Sequence changes in a nanobody designed against a barstar domain protein

The target is a barstar (barnase inhibitor) domain-containing protein from Pseudomonadota.

Target sequence: MNRFSVDGKALGDWAKFHDYFAGEFGFPGYYGRNMDAWNDCMSDYCYEHGIVSLRIDDAGALKERNPEIFAALVECSAFINWRATKEGGDPLIVLSYWA

Starting nanobody, numbered sequentially along the chain: EVQLLESGGGEVQPGGSLRLSCAASGFTVSEKIMSWYRQAPGKQREWVSTIMTFGFTFYAESVKGRFTISRDNAKNTLYLQMSSLRAEDTAVYYCATNRGSVTVVIGLEVDYWGQGTLVTVKP

Predicted structure:
Amino acid sequence: MNRFSVDGKALGDWAKFHDYFAGEFGFPGYYGRNMDAWNDCMSDYCYEHGIVSLRIDDAGALKERNPEIFAALVECSAFINWRATKEGGDPLIVLSYWA
Amino acid sequence: EVQLLESGGGEVQPGGSLRLSCAASGFTVSEKIMSWYRQAPGKQREWVSTIMTFGFTFYAESVKGRFTISRDNAKNTLYLQMSSLRAEDTAVYYCATNRGSVTVVIGLEVDYWGQGTLVTVKP
Repeated sequence: MNRFSVDGKALGDWAKFHDYFAGEFGFPGYYGRNMDAWNDCMSDYCYEHGIVSLRIDDAGALKERNPEIFAALVECSAFINWRATKEGGDPLIVLSYWA
Repeated sequence: EVQLLESGGGEVQPGGSLRLSCAASGFTVSEKIMSWYRQAPGKQREWVSTIMTFGFTFYAESVKGRFTISRDNAKNTLYLQMSSLRAEDTAVYYCATNRGSVTVVIGLEVDYWGQGTLVTVKP
């Protein structure tokens, strides 16, 4: 299991969000900086390196300041897990937060 | 009470287009993750497309580039615009709400299903 943590404030705008994930997870230089690209790149990372555990600190502040980013992170992570498990595989992303 | 009512199905020639509608009641379509599924005769129900609460969309590989999921919040209606239809797209199409999740390992379970609308693409 690959463990990460990030301050929710560091994800508070779309530029910071995409910079964090592209940098931390080594997304390719052609990364499209949208949630379709995020889904593909995060899934590829997990299939190559194993399950990702991501803790979001101060997620309540993120949710309040940018509910769109908070929802995207939660819902798109759930979508990745759903696609992986509906065919009998394992969940790929464990997202942890209190909000 | 949550209800989902699909419409817009029918017969179409190969290469044709249809727009399916799903009128929702009991909730606001923008508040839930919503999906389209389909079930061809003799096959299991399969996922087609999903729209997230803030409008991000995802598609099954078999329909990517041909189908577009959308919603109209004023009409409280989910849509599936289908183009370049093929015989293998023949199925009963179902609108669905996905259960909102507060846990980090739960996927997108279907909470409520619509009744379905039949799409037939002629050979």

All structures here are computed, and the effect of each sequence change is inferred from these predictions rather than measured.

The first mutant combines F54W and Y59E in the binder's CDR2, and it is disfavored by the calculation. One replacement enlarges an aromatic ring, and the other trades a ring for a negative charge. Neither the start nor the mutant can be placed reliably on the target, so no contacts explain the result. The start remains the working design.

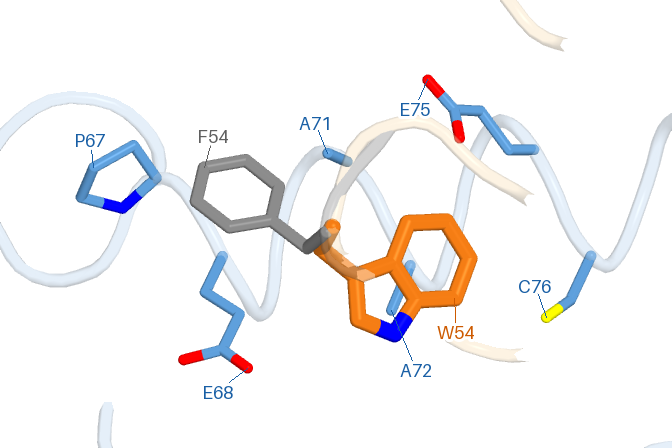
Binder F54W near target E68, A71, A72 and E75, with the old side chain in gray, the new one in orange and target residues in blue. Here and below, any dashes link polar atoms that lie close in one sampled model; the text goes by what most predictions agree on, which may be fewer bonds.

Next come F54I and F58L, both in CDR2, which together are predicted to weaken binding. Both positions stay hydrophobic but lose their flat rings. The binding mode is still uncertain, so we cannot say what those rings would have touched.

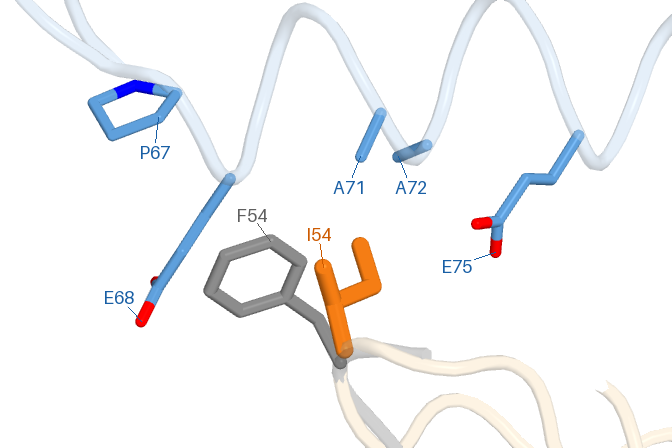
Binder F54I with target P67, E68, A71, A72 and E75.

Pairing F54H in CDR2 with V104N in CDR3 is predicted to destabilize the complex. Both replacements make a hydrophobic position more polar, but again there is no dependable interface to inspect. Each mutant so far removes binder F54, which suggests that it is useful, although a second replacement always clouds the comparison.

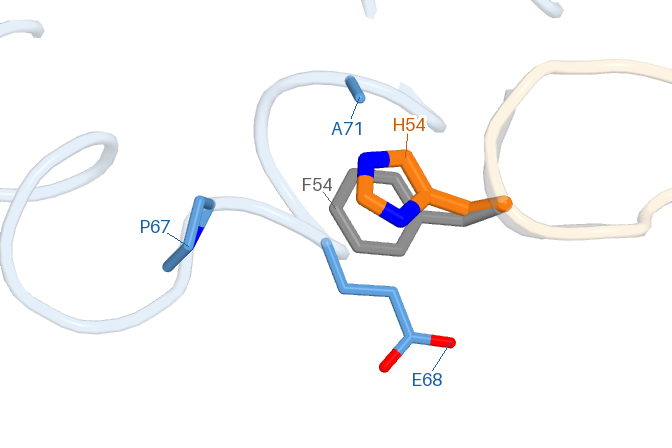
Binder F54H beside target P67, E68 and A71.

With F56L in CDR2 and V105I in CDR3, predicted binding is about unchanged. These replacements preserve hydrophobic character, and the nanobody's placement remains unresolved. Neither is kept.

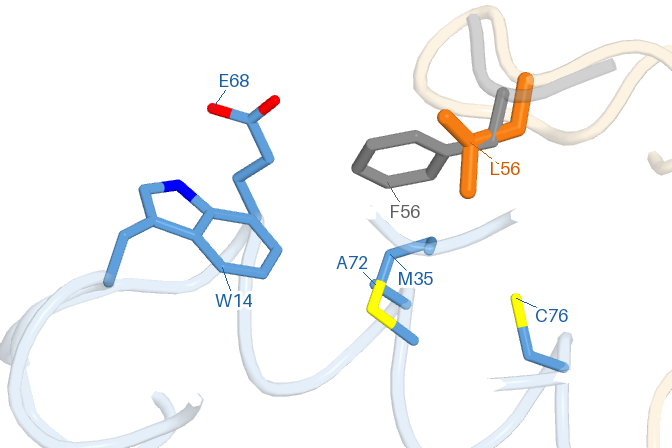
Binder F56L with target W14, M35, E68, A72 and C76.

The single replacement N98I, at the base of CDR3, is predicted to strengthen binding greatly. The nanobody now takes up a defined position on the target, yet its I98 makes no consistent contact there. The benefit is presumably indirect: a branched hydrocarbon in place of a polar amide may help to organize the loop. This mutant becomes the working design.

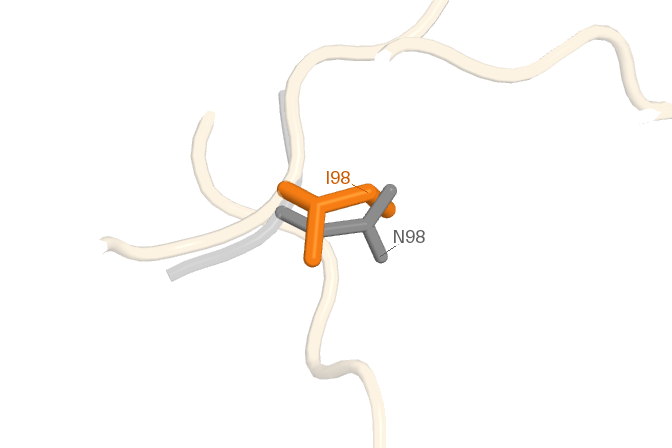
Binder N98I, with no target residue near enough to be drawn.

Two further CDR3 replacements, V102G and E109D, are strongly favored by the calculation. Binder V102 has no lasting contact with the target, while the glycine that replaces it just grazes the target's helical V74 and E75. Binder position 109 has no steady partner with either acid. So little contact does not explain so large a gain. Glycine may let the loop bend or approach more closely, but its effect cannot be separated from that of shortening the acid. Both are carried forward.

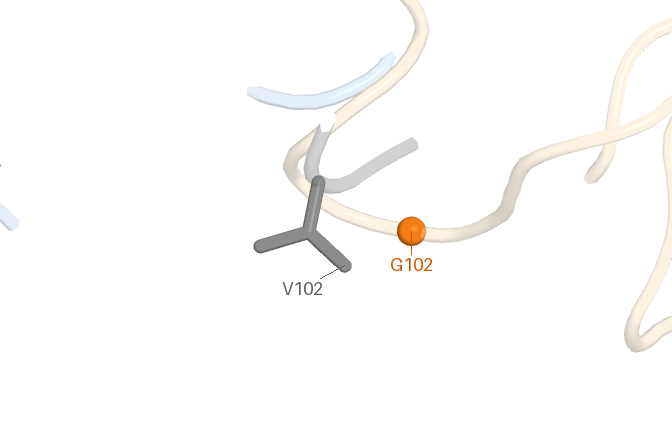
Binder V102G in an overlay, with no target residue near enough to be drawn.

In CDR2, F58Y together with Y59N is predicted to weaken binding. Binder F58 rests against target M35, N39, C76 and F79. Tyrosine keeps the packing on N39, C76 and F79 and forms a hydrogen bond to the backbone of M35. Meanwhile, binder position 59 loses its glancing contact with target R83, and binder F56 comes away from target E68. A new hydrogen bond need not be a net gain, since a polar group must give up water to form it and other contacts may shift. The working design stays as it is.

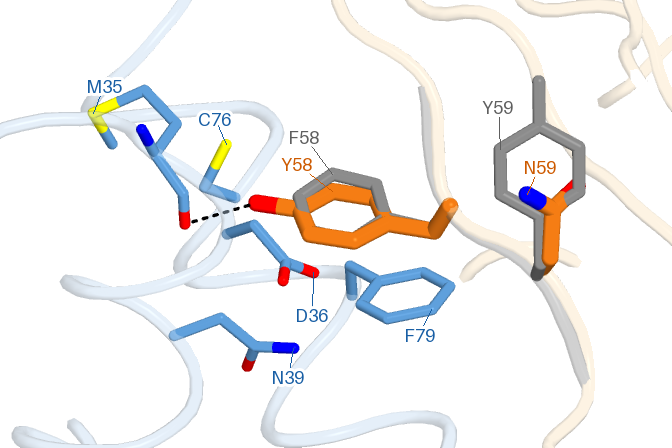
Binder F58Y and Y59N with target M35, D36, N39, C76 and F79.

On its own, M52F in CDR2 is predicted to destabilize the complex severely. Binder M52 lies against target E75 and F79, and phenylalanine keeps both while also reaching C76. Its neighbors suffer, however: binder F56 loses target E68, and binder F58 loses target M35. A likely reading is that flexible methionine fits a space where a rigid ring displaces the surrounding loop. Methionine is retained.

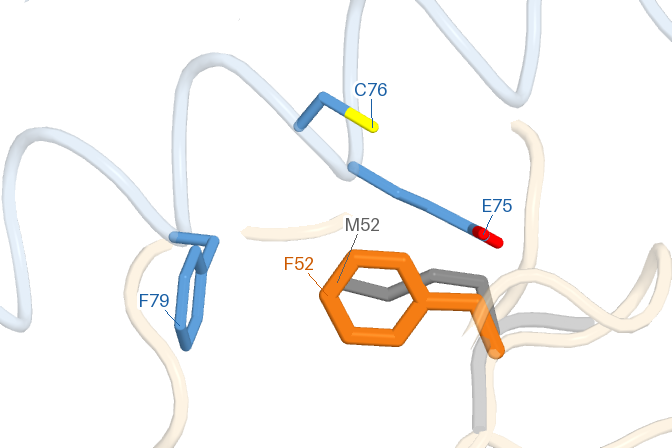
Binder M52F next to target E75, C76 and F79.

The mutant carrying T53N in CDR2 and L108V in CDR3 is heavily disfavored. In the working design, binder T53 hydrogen-bonds to target E75 through both backbone and side chain, and binder L108 nestles against target A78, F79 and W82. The mutant has no reliable placement. Asparagine may not reproduce the geometry of the threonine hydroxyl, and valine may be too short for the hydrophobic patch. Either could account for the loss, and neither is adopted.

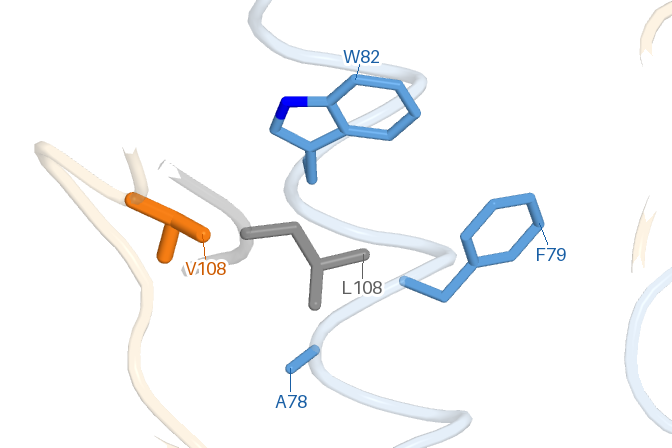
Binder L108V in an overlay with target A78, F79 and W82.

Introducing two acids into CDR2, F56E and F58D, is predicted to weaken binding sharply. Binder F56 covers target W14, M35, E68 and A72, while binder F58 covers target M35, N39, C76 and F79. With both rings gone, the calculation no longer settles on a binding mode. Carboxylates are costly to bury against nonpolar surface, and nearby target acids such as D36 and E68 may repel them. The pair is dropped.

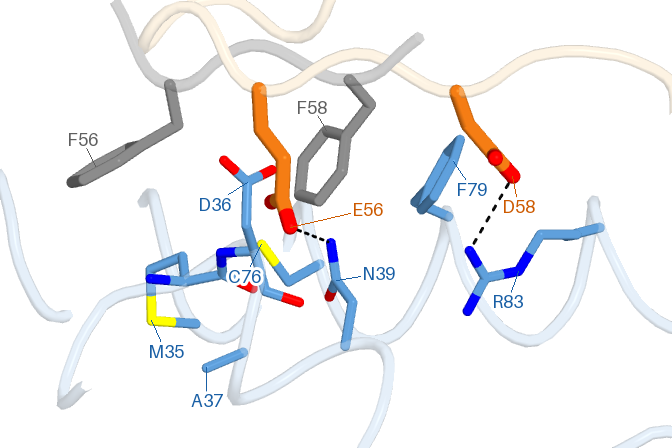
Binder F56E and F58D with target M35, D36, N39, C76 and F79.

Combining Y59D in CDR2 with G100I in CDR3 is predicted to stabilize the complex. Binder D59 only brushes target R83, as the tyrosine does. Binder G100 has no steady contact, whereas I100 reaches lightly to target V74, E75 and A78. The loop also appears to rearrange: binder V105 moves from target A78 to P91, and binder I106 gains packing on target A78 and a backbone hydrogen bond to target N81. Binder F56 loses target E68. Better seating of CDR3 plausibly outweighs that loss, though neither replacement is tested alone. Both enter the working design.

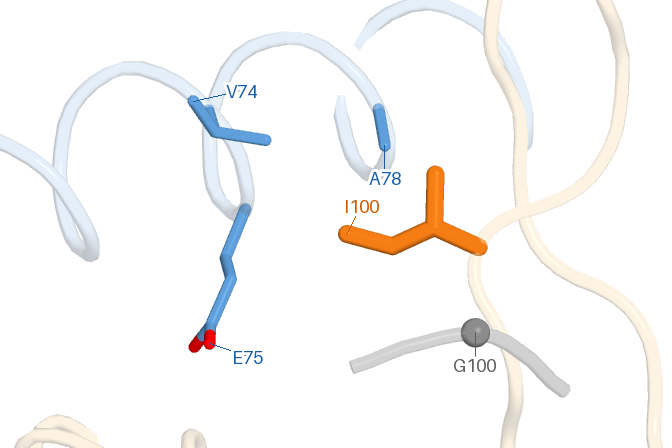
Binder G100I in an overlay with target V74, E75 and A78.

The next mutant joins F54H in CDR2 to V105I in CDR3, and the calculation disfavors it. Binder F54 spreads over target E68, A71, A72, E75 and C76, but the smaller, more polar histidine gives up E75 and C76. At binder position 105, isoleucine keeps target P91 and adds V94. The lost packing along the helix probably costs more than this addition returns, and the working design is unchanged.

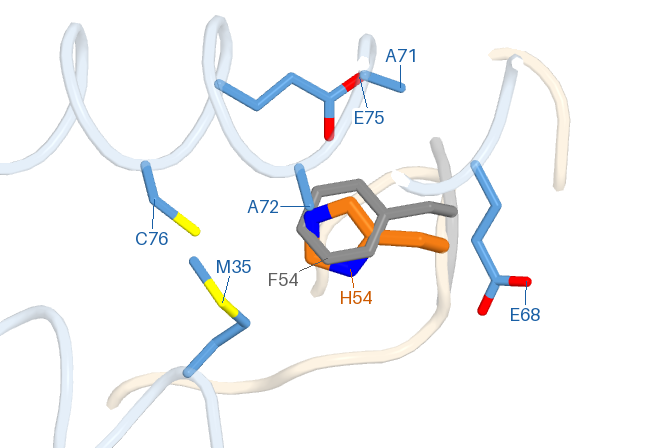
Binder F54H with target E68, A71, A72, E75 and C76.

When F58K in CDR2 accompanies V105Y in CDR3, the predicted stability of the complex stays about the same. Lysine gives up the ring's packing on target N39 and C76, keeps F79, and forms salt bridges with target D36 and D40, although it also lies near the positive charge of target R83. Binder Y105 adds target V94 to the existing P91 contact, and binder F56 gains target C76. Gains and losses may cancel, within position 58 or between the two sites. Neither replacement is taken up.

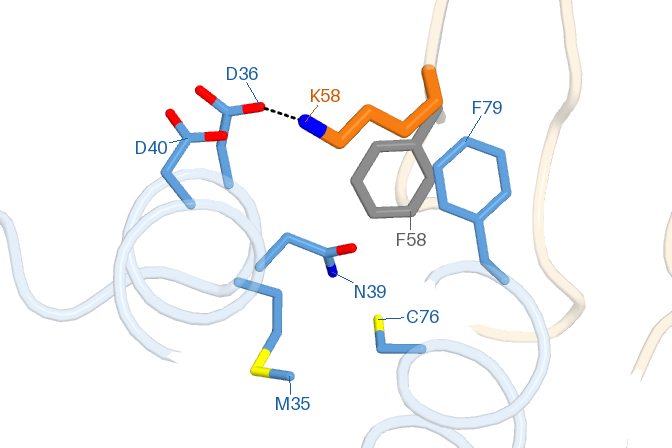
Binder F58K with target D36, N39, D40, C76 and F79.

Together, F56G in CDR2 and V105W in CDR3 are predicted to strengthen binding. Glycine surrenders the ring's contacts with target W14 and M35, and binder F54 loses target E68. Where binder V105 meets only target P91, however, tryptophan extends across I51, P91, I93 and V94. Its broad indole suits this hydrophobic patch of loop and strand and may supply the gain, though a more flexible CDR2 could also contribute. This mutant becomes the working design.

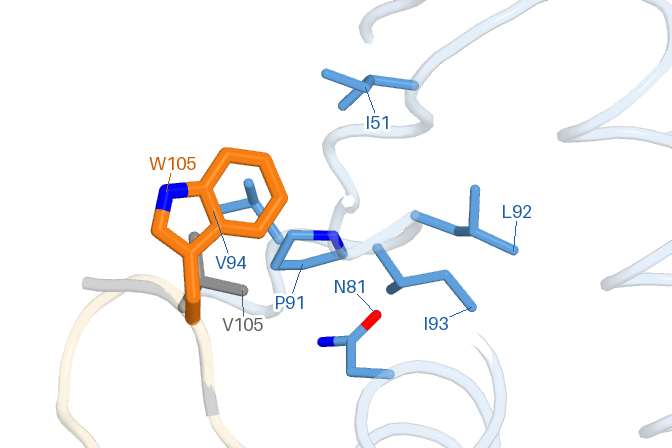
Binder V105W with target I51, P91, I93 and V94.

The pair I33K in CDR1 and V104Y in CDR3 is predicted to destabilize the complex greatly. Binder I33 leans on target E75, and binder V104 lightly touches target V94 and L95. Lysine near glutamate might seem to offer a salt bridge, but the mutant cannot be positioned with confidence. The charge may disturb the close packing around target E75, or tyrosine may be too bulky for its place in CDR3. Both are set aside.

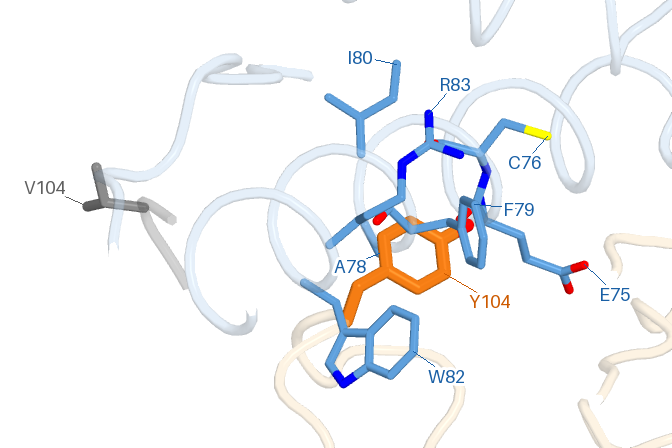
Binder V104Y in an overlay with target E75, A78, F79 and W82.

Combining I33K in CDR1 with F58T in CDR2 is strongly disfavored by the calculation. The replacements remove the isoleucine against target E75 and the ring against target M35, N39, C76 and F79, and no dependable binding mode remains. Threonine is probably too small to cover that surface. Both mutants containing I33K fare very poorly, which casts suspicion on the lysine without isolating it. The working design stands.

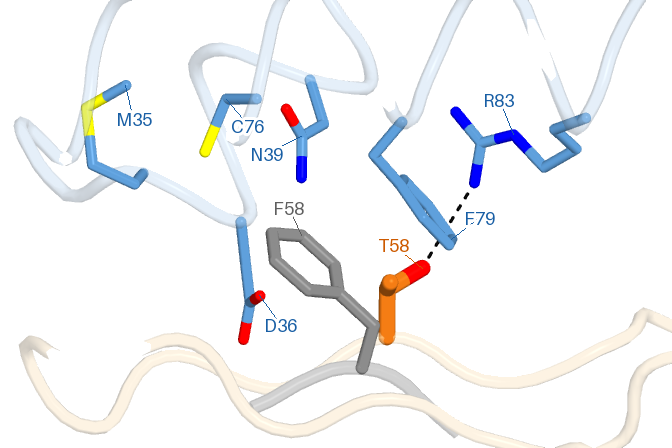
Binder F58T with target M35, N39, C76 and F79.

The best design overall carries F56G, Y59D, N98I, G100I, V102G, V105W and E109D. Its interface is modelled with confidence, and it is predicted to bind far better than the start.

Final nanobody: EVQLLESGGGEVQPGGSLRLSCAASGFTVSEKIMSWYRQAPGKQREWVSTIMTFGGTFDAESVKGRFTISRDNAKNTLYLQMSSLRAEDTAVYYCATIRISGTVWIGLDVDYWGQGTLVTVKP

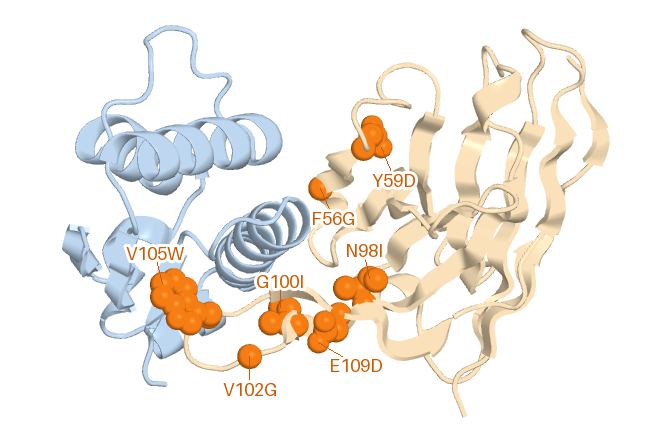
The whole final complex, with the target in pale blue, the binder in pale orange and the side chains that differ from the start as orange spheres.

Against this target, the predictions favor a mostly hydrophobic surface laid along the helix that runs through target E75, A78, F79 and W82. Target E75 takes hydrogen bonds from binder T53 and is surrounded by binder I33, M52, F54 and I100. The preferred arrangement there has a small hydroxyl side chain at 53, aliphatic ones at 33 and 100, flexible methionine at 52 and phenylalanine at 54. Binder L108 and framework W47 cover target F79 and W82. Phenylalanine also suits binder position 58, although lysine, which reaches nearby target acids, is tolerated alongside V105Y.

In CDR3, the predictions favor tryptophan at 105 over the patch around target P91, with binder I106 packing on target V74, A78 and L95 and hydrogen-bonding through its backbone to target N81. Positions with little or no contact matter too: binder I98 is strongly favored on its own, and G102 is favored together with D109. Binder position 56 can do without its ring, at least when W105 is present.

The clearest replacement to avoid is phenylalanine at binder position 52. With the caution that they are tested only in pairs, the predictions also argue against lysine at 33, replacing F54, acids at 56 and 58 together, a short polar residue at 58, asparagine or tyrosine at 104, and altering T53 while shortening L108.